The target is an XS domain-containing protein from Pentapetalae, possibly a single domain of it.

Target sequence: MHALVMHAYNPESPDSLVDHLGFHKALCILMGWNFLMPPDISKLYQKLPADQATANQDDLILWPPLVIIHNTITGRGREGRMEGLGNRTMDNKLRDLGFSSGKSKALYSREGHLGITLVKFSGDQSGLKEAMQLANHFEKDGHGQRGWAQVPSSSADKDDGSNPHLVKVDPKTGEKNRILYGYLGTIMDIDKIDFETRKKVMVESRRDHR

Starting minibinder: MKSKREELKEYLKELEKYLEEFFKEALNSGDPELLKEAFLIAFYYRSFVKKNGLKPSPELQKLIDKLFRKFQ

Co-folded model of the target and the binder:
Amino acid sequence: MHALVMHAYNPESPDSLVDHLGFHKALCILMGWNFLMPPDISKLYQKLPADQATANQDDLILWPPLVIIHNTITGRGREGRMEGLGNRTMDNKLRDLGFSSGKSKALYSREGHLGITLVKFSGDQSGLKEAMQLANHFEKDGHGQRGWAQVPSSSADKDDGSNPHLVKVDPKTGEKNRILYGYLGTIMDIDKIDFETRKKVMVESRRDHR
Amino acid sequence: MKSKREELKEYLKELEKYLEEFFKEALNSGDPELLKEAFLIAFYYRSFVKKNGLKPSPELQKLIDKLFRKFQ
């Protein structure tokens, strides 16, 4: 790592030849390091506070833009396989909320539905804007990335029908609805998406698309 | 006089030697943290070179593919 970081640093690189982030800056962002200081042979990089490191990492979005939606399971079927919201059902739910431009892809394993649905947008300014609007919809209710990170992990067999972070009861009808969490996918989320999607997506700086 | 694309290619040629060393270290270590760091860097590098109309060397691409398979 140290040799890689020292070699990547090139203060004379033209901005037009290197992404505005530069490869050295990107290394620092991925590691949570301060990129405003040149590397020092005798020292480790200064780590940023977690909130600053995360803010820098949030600029490195997956491209074409996608929103990662969690808690999209519906329960276990009769054979014990996990079931969840299908693609058409998710697209219809999002359309009813005013978000009709994305295409849903529920993620599966051999054990069934993973409780994760990707909502894919077009690789342009319009697609990014709509992806950000959907992510903001979740964030307004505290159901963004931080909200999801605070939900306790449970085994697939736990009764999540009683967890108020996972299921909401409609006070008028008594109907139980799962609480969906969603956020704009970044490079830090690449381990949460399926292999076929990893092959197709790239990384873009959100700042470059403003 | 070299073009900006040729200058970038020369920079990447040297950078890829360090990437190969690091990715091999990560793949051989079995350390989950080191593998995750290598995976993130590999994913970013692929995007970085593609934006510049380039692609990883064949040797580096083999290592990138190995890293991507580790996270299936």
């Amino acid at each position: 790592m140290h040799a890689l970081v020292m070699h990547a640093y090139n203060p004379e690189s033209p901005d037009s030849l290197v992404d505005h982030l530069g490869f050295h800056k990107a290394l620092c962002i991925l590691m949570g390091w301060n990129f405003l200081m040149p590397p020092d042979i005798s020292k480790l990089y200064q780590k940023l506070p977690a909130d600053q490191a995360t803010a820098n990492q949030d600029d490195l979005i997956l491209w074409p833009p996608l929103v990662i939606i969690h808690n999209t399971i519906t329960g276990r079927g009769r054979e014990g396989r996990m079931e969840g919201l299908g693609n058409r059902t998710m697209d219809n739910k999002l359309r009813d909320l005013g978000f009709s431009s994305g295409k849903s892809k529920a993620l599966y394993s051999r054990e069934g539905h993973l409780g994760i649905t990707l909502v894919k947008f077009s690789g342009d300014q319009s697609g990014l804007k709509e992806a950000m609007q959907l992510a903001n919809h979740f964030e307004k209710d505290g159901h963004g990335q931080r909200g999801w990170a605070q939900v306790p992990s449970s085994s697939a067999d736990k009764d999540d029908g009683s967890n108020p972070h996972l299921v909401k009861v409609d006070p008028k009808t008594g109907e139980k609805n799962r609480i969906l969490y969603g956020y704009l996918g970044t490079i830090m989320d690449i381990d949460k998406i399926d292999f076929e999607t990893r092959k197709k997506v790239m990384v873009e700086s959100r700042r470059d698309h403003r | 006089m070299k073009s900006k694309r040729e200058e970038l290619k020369e920079y990447l040629k040297e950078l890829e030697k360090y990437l190969e060393e690091f990715f091999k270290e990560a793949l051989n270590s079995g350390d989950p943290e080191l593998l995750k760091e290598a995976f993130l860097i590999a994913f970013y590098y692929r995007s970085f070179v593609k934006k510049n109309g380039l692609k990883p060397s064949p040797e580096l691409q083999k290592l990138i593919d190995k890293l991507f398979r580790k996270f299936q």

All structures and outcomes here are computed predictions, and none has been tested by experiment.

When K4R and Y18D are introduced into the starting binder, the predicted complex is about as tight as before. Both lie in the binder's first helix. Arg4 exchanges contact with the target's Leu17 for a salt bridge to Asp19. Tyr18 lies across the target's Ala3, Leu4 and His7, whereas the shorter Asp18 reaches only His7 and hydrogen-bonds to it. New polar contacts may offset the lost packing. The starting design remains the parent, the best so far, on which each candidate is built.

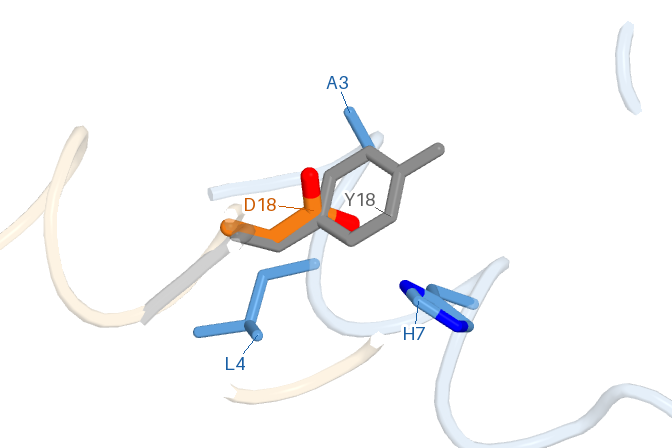
Y18D beside the target's Ala3, Leu4 and His7, with the old side chain gray, the new one orange and target residues blue. These views use one predicted model apiece and draw its polar contacts as dashes; a bond that most other predictions lack is treated as absent in the text.

With L40Y and F48Y, in the second helix, the binder is predicted to hold the target about as firmly. Tyr40 keeps leucine's contacts with the target's Leu30 and Met188, trades Ile187 for Ile190, and hydrogen-bonds to the Met188 backbone. Tyr48 retains the target's Phe23 but leaves Val18 and Asp19. The binder's Lys51 also gains contact with Met202 and the Val203 backbone. The rearrangement brings no net benefit, and the parent stands.

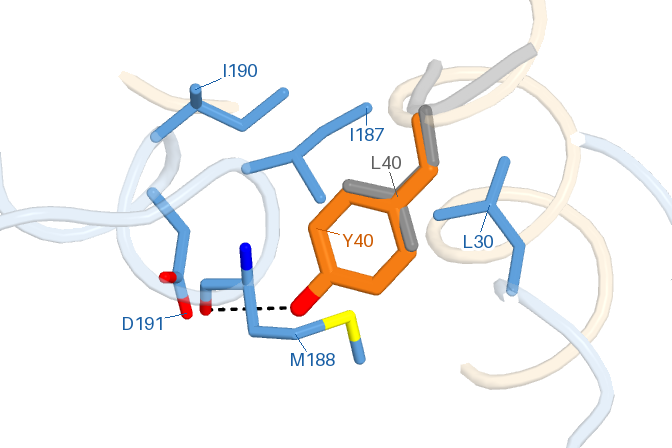
L40Y among the target's Leu30, Ile187, Met188, Ile190 and Asp191.

The candidate carrying K4M and E7S is predicted to perform like the parent. Near the start of the first helix, Met4 gives up the target's Leu17 and only grazes Asp15. Ser7 rests against Asp15, where Glu7 merely brushed Leu17. Such light contacts suggest a peripheral part of the interface, and neither swap is kept.

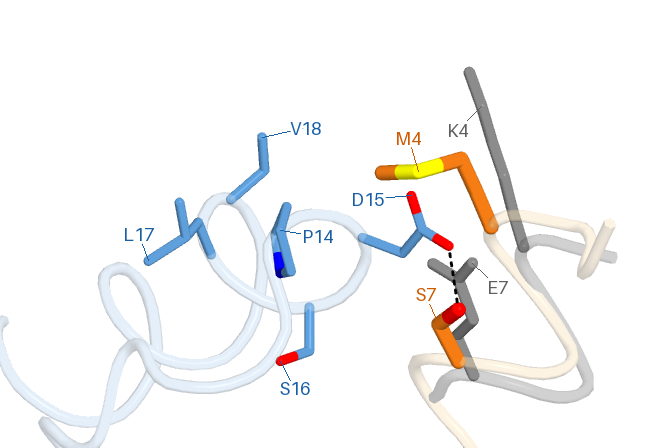
K4M and E7S near the target's residues Pro14 through Val18.

Consider L19F with F22Y. Relative to the parent, predicted affinity is neither raised nor lowered. Phe19 meets the target's Leu4 and Phe23, as leucine does, and Tyr22 still lies against Met1. The binder's Tyr11 and Leu12 pick up Phe23, and its Ile41 picks up Leu30. This nonpolar patch seems to accommodate larger side chains without rewarding them, so the parent stays.

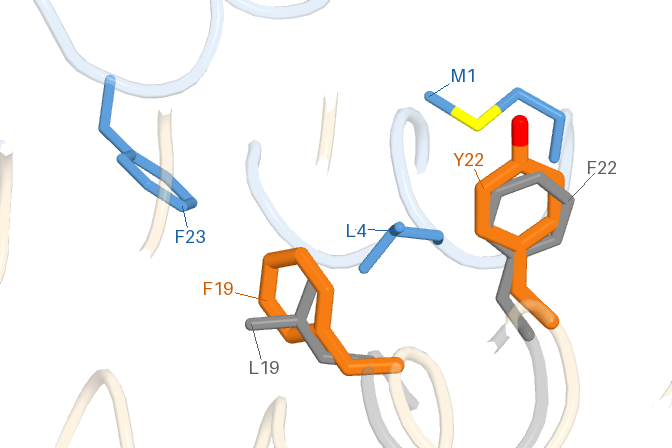
L19F and F22Y against the target's Met1, Leu4 and Phe23.

When Y11F and R46Y are introduced, the modelled complex is essentially no different in strength. Lacking a hydroxyl, Phe11 loses the hydrogen bond to the target's Ala8 backbone and shifts to Asp19 and His20. In the second helix, Tyr46 leans on the target's Lys199, replacing arginine's hydrogen bonds to the backbone of Arg198, Lys199 and Val201. The binder's Lys50 now bonds to the Lys199 backbone, perhaps compensating in part. Both swaps are set aside.

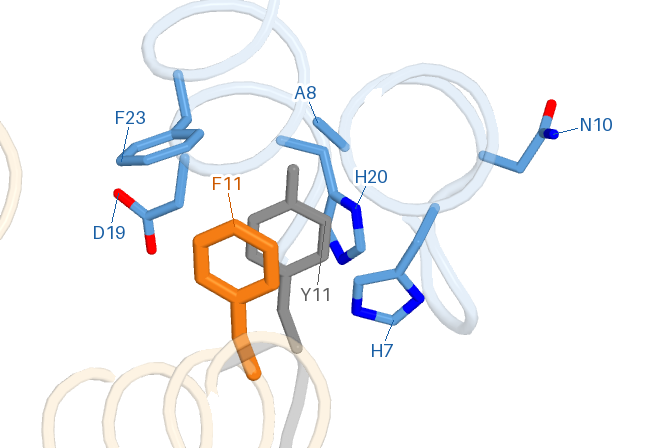
Y11F with the target's His7, Ala8, Asn10, Asp19, His20 and Phe23.

With R46W and F48Y, the binder is predicted to hold the target more firmly. Trp46 surrenders arginine's backbone hydrogen bonds and its Met202 contact to lie against the target's Lys199, whose long aliphatic stem can suit a broad ring. Tyr48 keeps only Phe23, while the binder's Lys51 gains Met202 and a hydrogen bond to the Val203 backbone. The same Lys51 contacts accompany F48Y in the earlier, neutral pairing with L40Y, which hints that tryptophan matters, although neither swap is tested alone. This candidate becomes the parent.

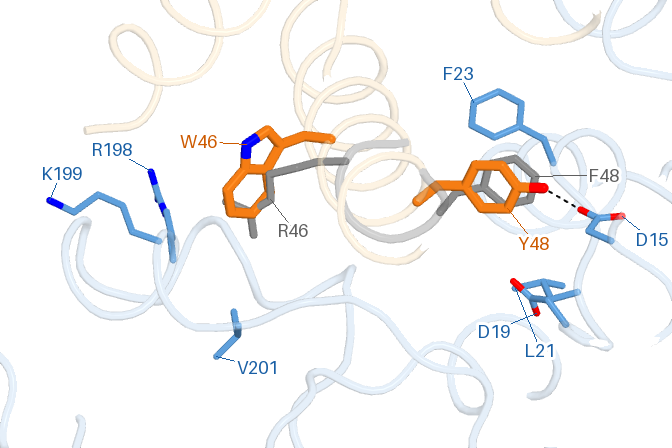
R46W and F48Y with target residues including Phe23, Arg198, Lys199 and Val201.

The candidate with F43H and the reversion W46R is predicted to underperform the new parent. Phe43, midway along the second helix, nestles among the target's Ile187, Ile190, Arg198, Val201 and Val203. The smaller, more polar His43 keeps only Ile190 and Arg198. Arg46 recovers backbone hydrogen bonds to Lys199 and Val201, but the binder's Lys51 loses its recently gained contacts. Poorer filling of a hydrophobic pocket is a plausible cause, though the reversion may contribute. The parent is retained.

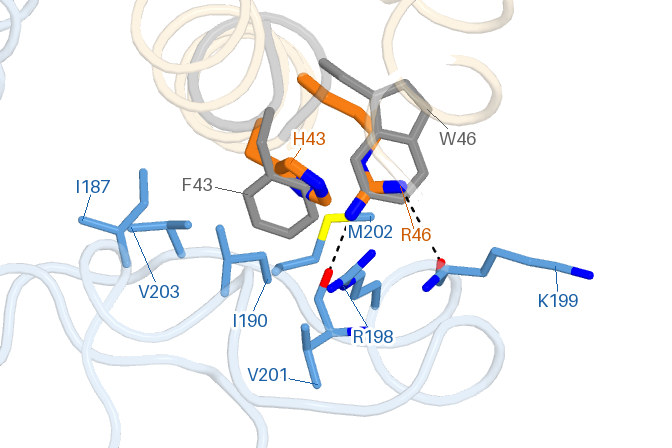
F43H and W46R with target residues including Ile187, Ile190, Lys199, Val201 and Val203.

Consider F43H again, now with Y45F. The predicted affinity is lowered. Phe45 touches the target's Phe23 just as tyrosine does. His43 contacts Ile187, Ile190 and Val201 and hydrogen-bonds to the backbone of Arg198 and Val201, but it misses Val203, and the binder's Tyr44 loses Ile187. Because Trp46 is present this time, suspicion falls on the histidine, whose hydrogen bonds apparently cannot repay the lost nonpolar packing. The candidate is dropped.

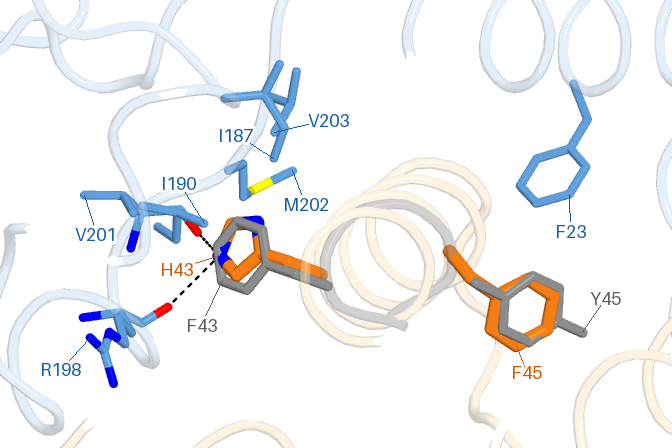
F43H and Y45F with target residues including Phe23, Ile187, Ile190, Arg198 and Val201.

When K4E and L19I are introduced, the predicted complex is about as tight as the parent's. Glu4 leaves the target's Leu17 and finds no lasting partner. Ile19 preserves the contacts with Leu4 and Phe23, and the binder's Leu15 now reaches Leu4 too. Position 4 appears dispensable, while position 19 seems to accept various hydrophobic shapes. Neither swap is carried forward.

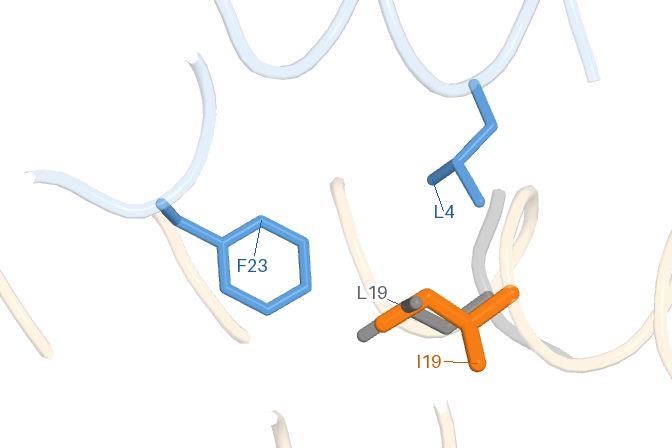
L19I against the target's Leu4 and Phe23.

With Y18F and the reversion Y48F, the binder is expected to hold the target just as firmly. Phe18 covers the target's Ala3, Leu4 and His7 as tyrosine does, so the hydroxyl seems unnecessary there. Phe48 slips off Phe23 and makes only glancing contact with Leu21. The lack of a penalty again suggests that Trp46 matters more than Tyr48, but the parent keeps both.

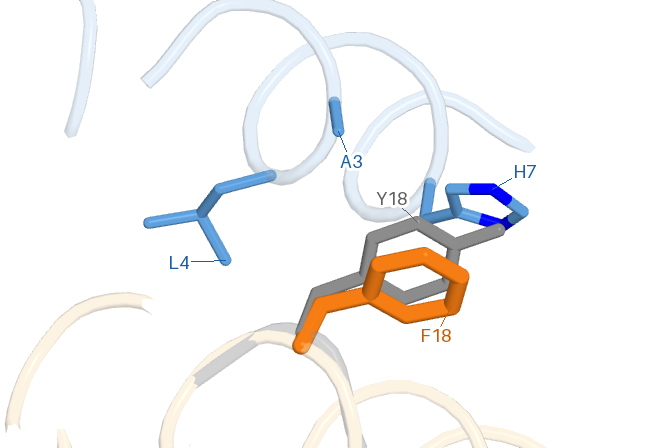
Y18F over the target's Ala3, Leu4 and His7.

The candidate bearing K4V and L8N performs like the parent in the prediction. Val4 loses lysine's contact with the target's Leu17, and Asn8 replaces a leucine that has no stable target partner. Both new side chains just skim Ser16. This end of the first helix again appears to contribute little, and the parent is unchanged.

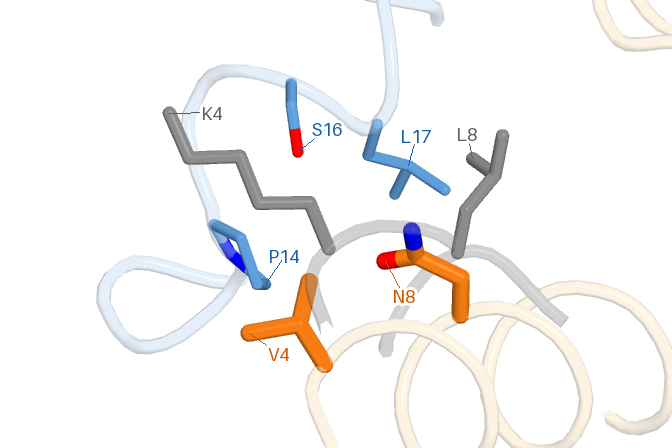
K4V and L8N near the target's Pro14, Ser16 and Leu17.

Consider L15Q with E37M. Relative to the parent, predicted affinity is raised. In the first helix, Leu15 offers only nonpolar contact with the target's Ala8 and Phe23. Gln15 keeps Phe23, lies along His7, and hydrogen-bonds to His7 and the Ala8 backbone, so its amide has partners at the interface. In the second helix, Glu37 sets a charge against the target's Met31, whereas Met37 presents a flexible nonpolar chain to both Leu30 and Met31.

New hydrogen bonds also link the binder's Tyr11 to Asp15 and its Tyr44 to the Gly22 backbone, although Phe43 loses Ile187. Each swap plausibly matches its surroundings better, but their contributions cannot be separated. Both enter the new parent.

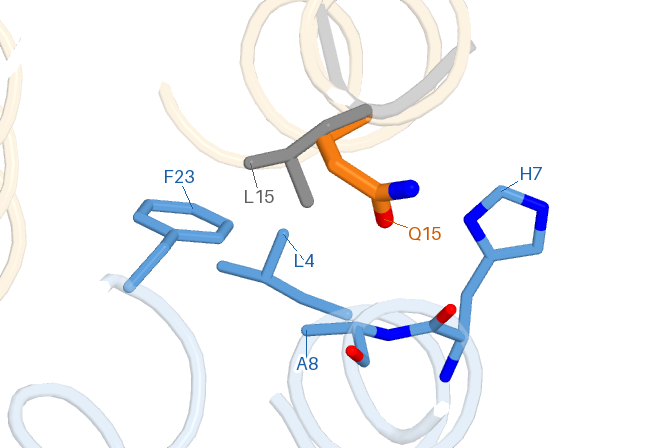
L15Q among the target's Leu4, His7, Ala8 and Phe23.

When F43Q and N52R are introduced, the modelled complex is weaker. Gln43 touches the target's Ile187 and Ile190 and hydrogen-bonds to the Arg198 backbone, but abandons Val201 and Val203. Arg52, further along the second helix, reaches Val18 where asparagine has no steady partner. The binder's Tyr11 also loses Asp15. As with histidine, a polar side chain seems a poor substitute for the phenyl ring, and the parent stays.

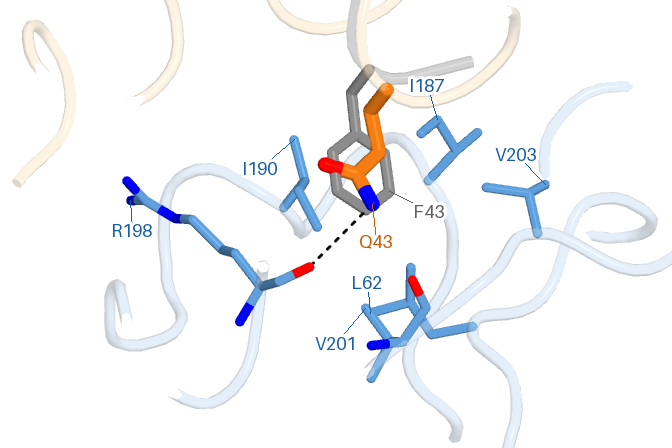
F43Q among the target's Leu62, Ile187, Ile190, Arg198, Val201 and Val203.

With K36M and Q72L, the binder is predicted to hold the target about as firmly. Met36, in the second helix, stays against the target's Asp191 but cannot form lysine's salt bridge. At the binder's C-terminus, Leu72 settles against Phe195, which glutamine only brushes. Either the loss and the gain cancel or both are small, and neither swap is adopted.

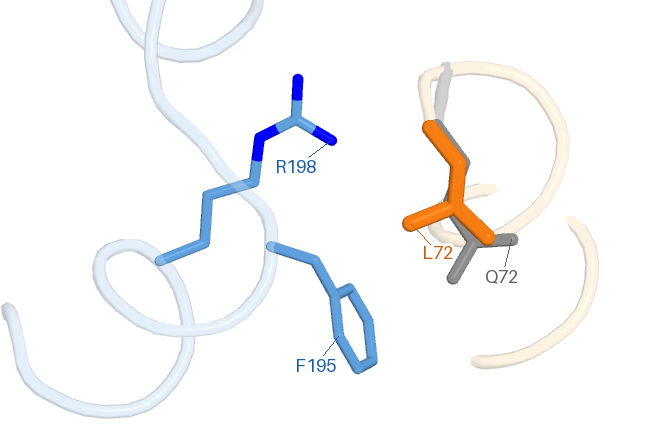
Q72L beside the target's Phe195 and Arg198.

The candidate with L40R and Y45F is predicted to match the parent. Arg40 loses the target's Ile187 but keeps Leu30 and Met188 and hydrogen-bonds to the Met188 backbone, much as Tyr40 does. Its long stem can probably stand in for leucine while its charged tip finds a polar partner. Phe45 preserves the contact with Phe23. The parent carries on unaltered.

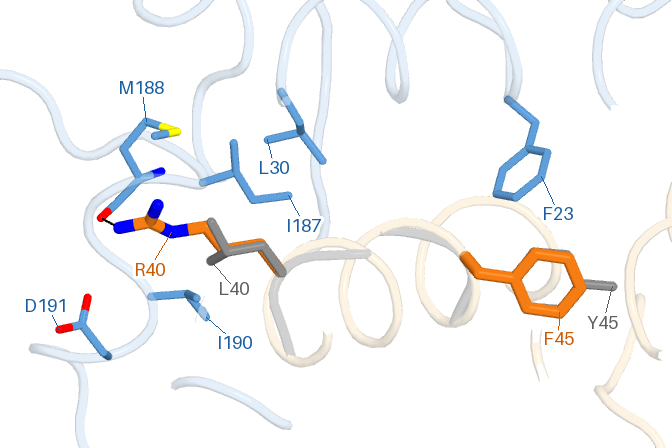
L40R and Y45F with target residues including Phe23, Leu30, Ile187 and Met188.

Consider F43Q with Y45F. The predicted affinity falls below the parent's. Gln43 touches the target's Ile190 and bonds to the Arg198 backbone, again leaving Val201 and Val203, while Phe45 stays on Phe23. Since Y45F is tolerated alongside L40R, the loss most likely comes from position 43, where every polar replacement tried forfeits Val203. The candidate is discarded.

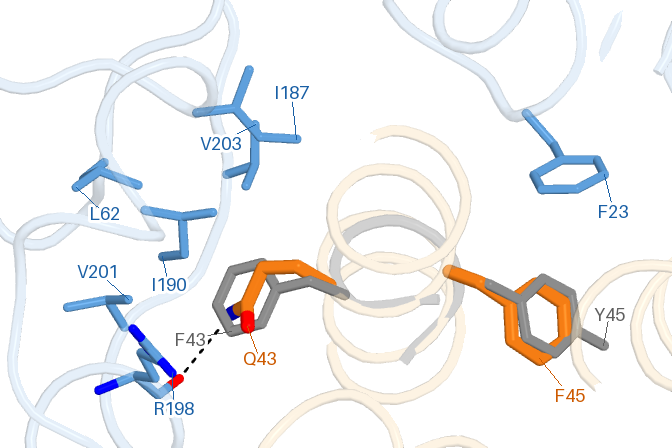
F43Q and Y45F with target residues including Phe23, Ile190, Arg198, Val201 and Val203.

When Q15Y and K51Y are introduced, the predicted complex is far weaker. Tyr15 touches the target's His7, Ala8 and Phe23 but makes none of glutamine's hydrogen bonds. Its bulk may disturb its binder neighbours, since Tyr11 loses Phe23 and its bond to Asp15, and Tyr18 loses Ala3. Tyr51 keeps Met202 but lacks lysine's salt bridge to Glu204 and hydrogen bond to the Val203 backbone. Polar links vanish from both helices at once, so neither swap can be blamed alone, and the parent is kept.

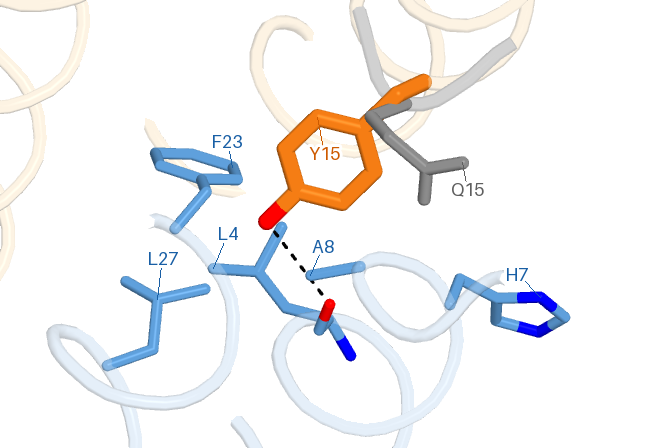
Q15Y among the target's Leu4, His7, Ala8, Phe23 and Leu27.

The best design overall is this parent, which carries L15Q, E37M, R46W and F48Y. It is predicted to bind better than the starting design, and its interface is modelled with confidence.

Final minibinder: MKSKREELKEYLKEQEKYLEEFFKEALNSGDPELLKMAFLIAFYYWSYVKKNGLKPSPELQKLIDKLFRKFQ

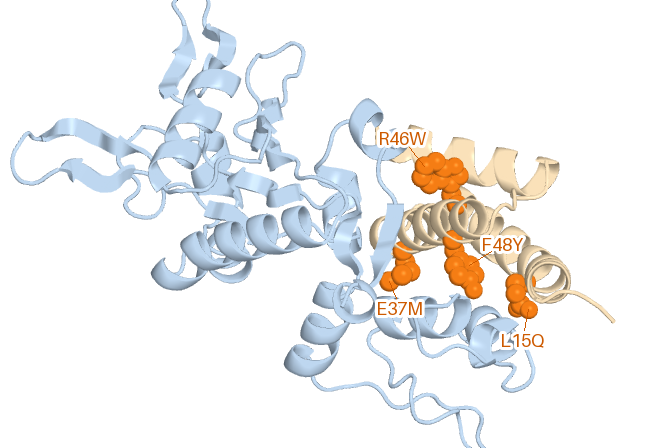
The final complex, with the target pale blue, the binder pale orange and side chains that differ from the start as orange spheres.

The predictions favor a hydrophobic second helix, with Phe43 filling the target's pocket of Ile190, Val201 and Val203. Beside it, the binder's Tyr44 spans Phe23, Ala26, Ile187 and Val203, and Ile41 meets Met1 and Leu27, although neither position is varied. The favored design also sets tryptophan at 46 against the target's Lys199 and methionine at 37 against Leu30 and Met31. Around this core, it uses polar groups with definite partners: Gln15 for the target's His7 and Ala8 backbone, Tyr11 for Ala8 and Asp15, and Lys51 for Glu204 and the Val203 backbone. Because the swaps come in pairs, these individual preferences remain inferences.

There is more freedom elsewhere. Binder position 19 accepts several hydrophobic side chains, 22, 45 and 48 take phenylalanine or tyrosine, 40 tolerates longer side chains that keep Leu30 and Met188 covered, and 4, 7 and 8 seem to matter little. The predictions argue against a polar residue at 43, even one that adds backbone hydrogen bonds, and most strongly against replacing Gln15 and Lys51 together with tyrosines.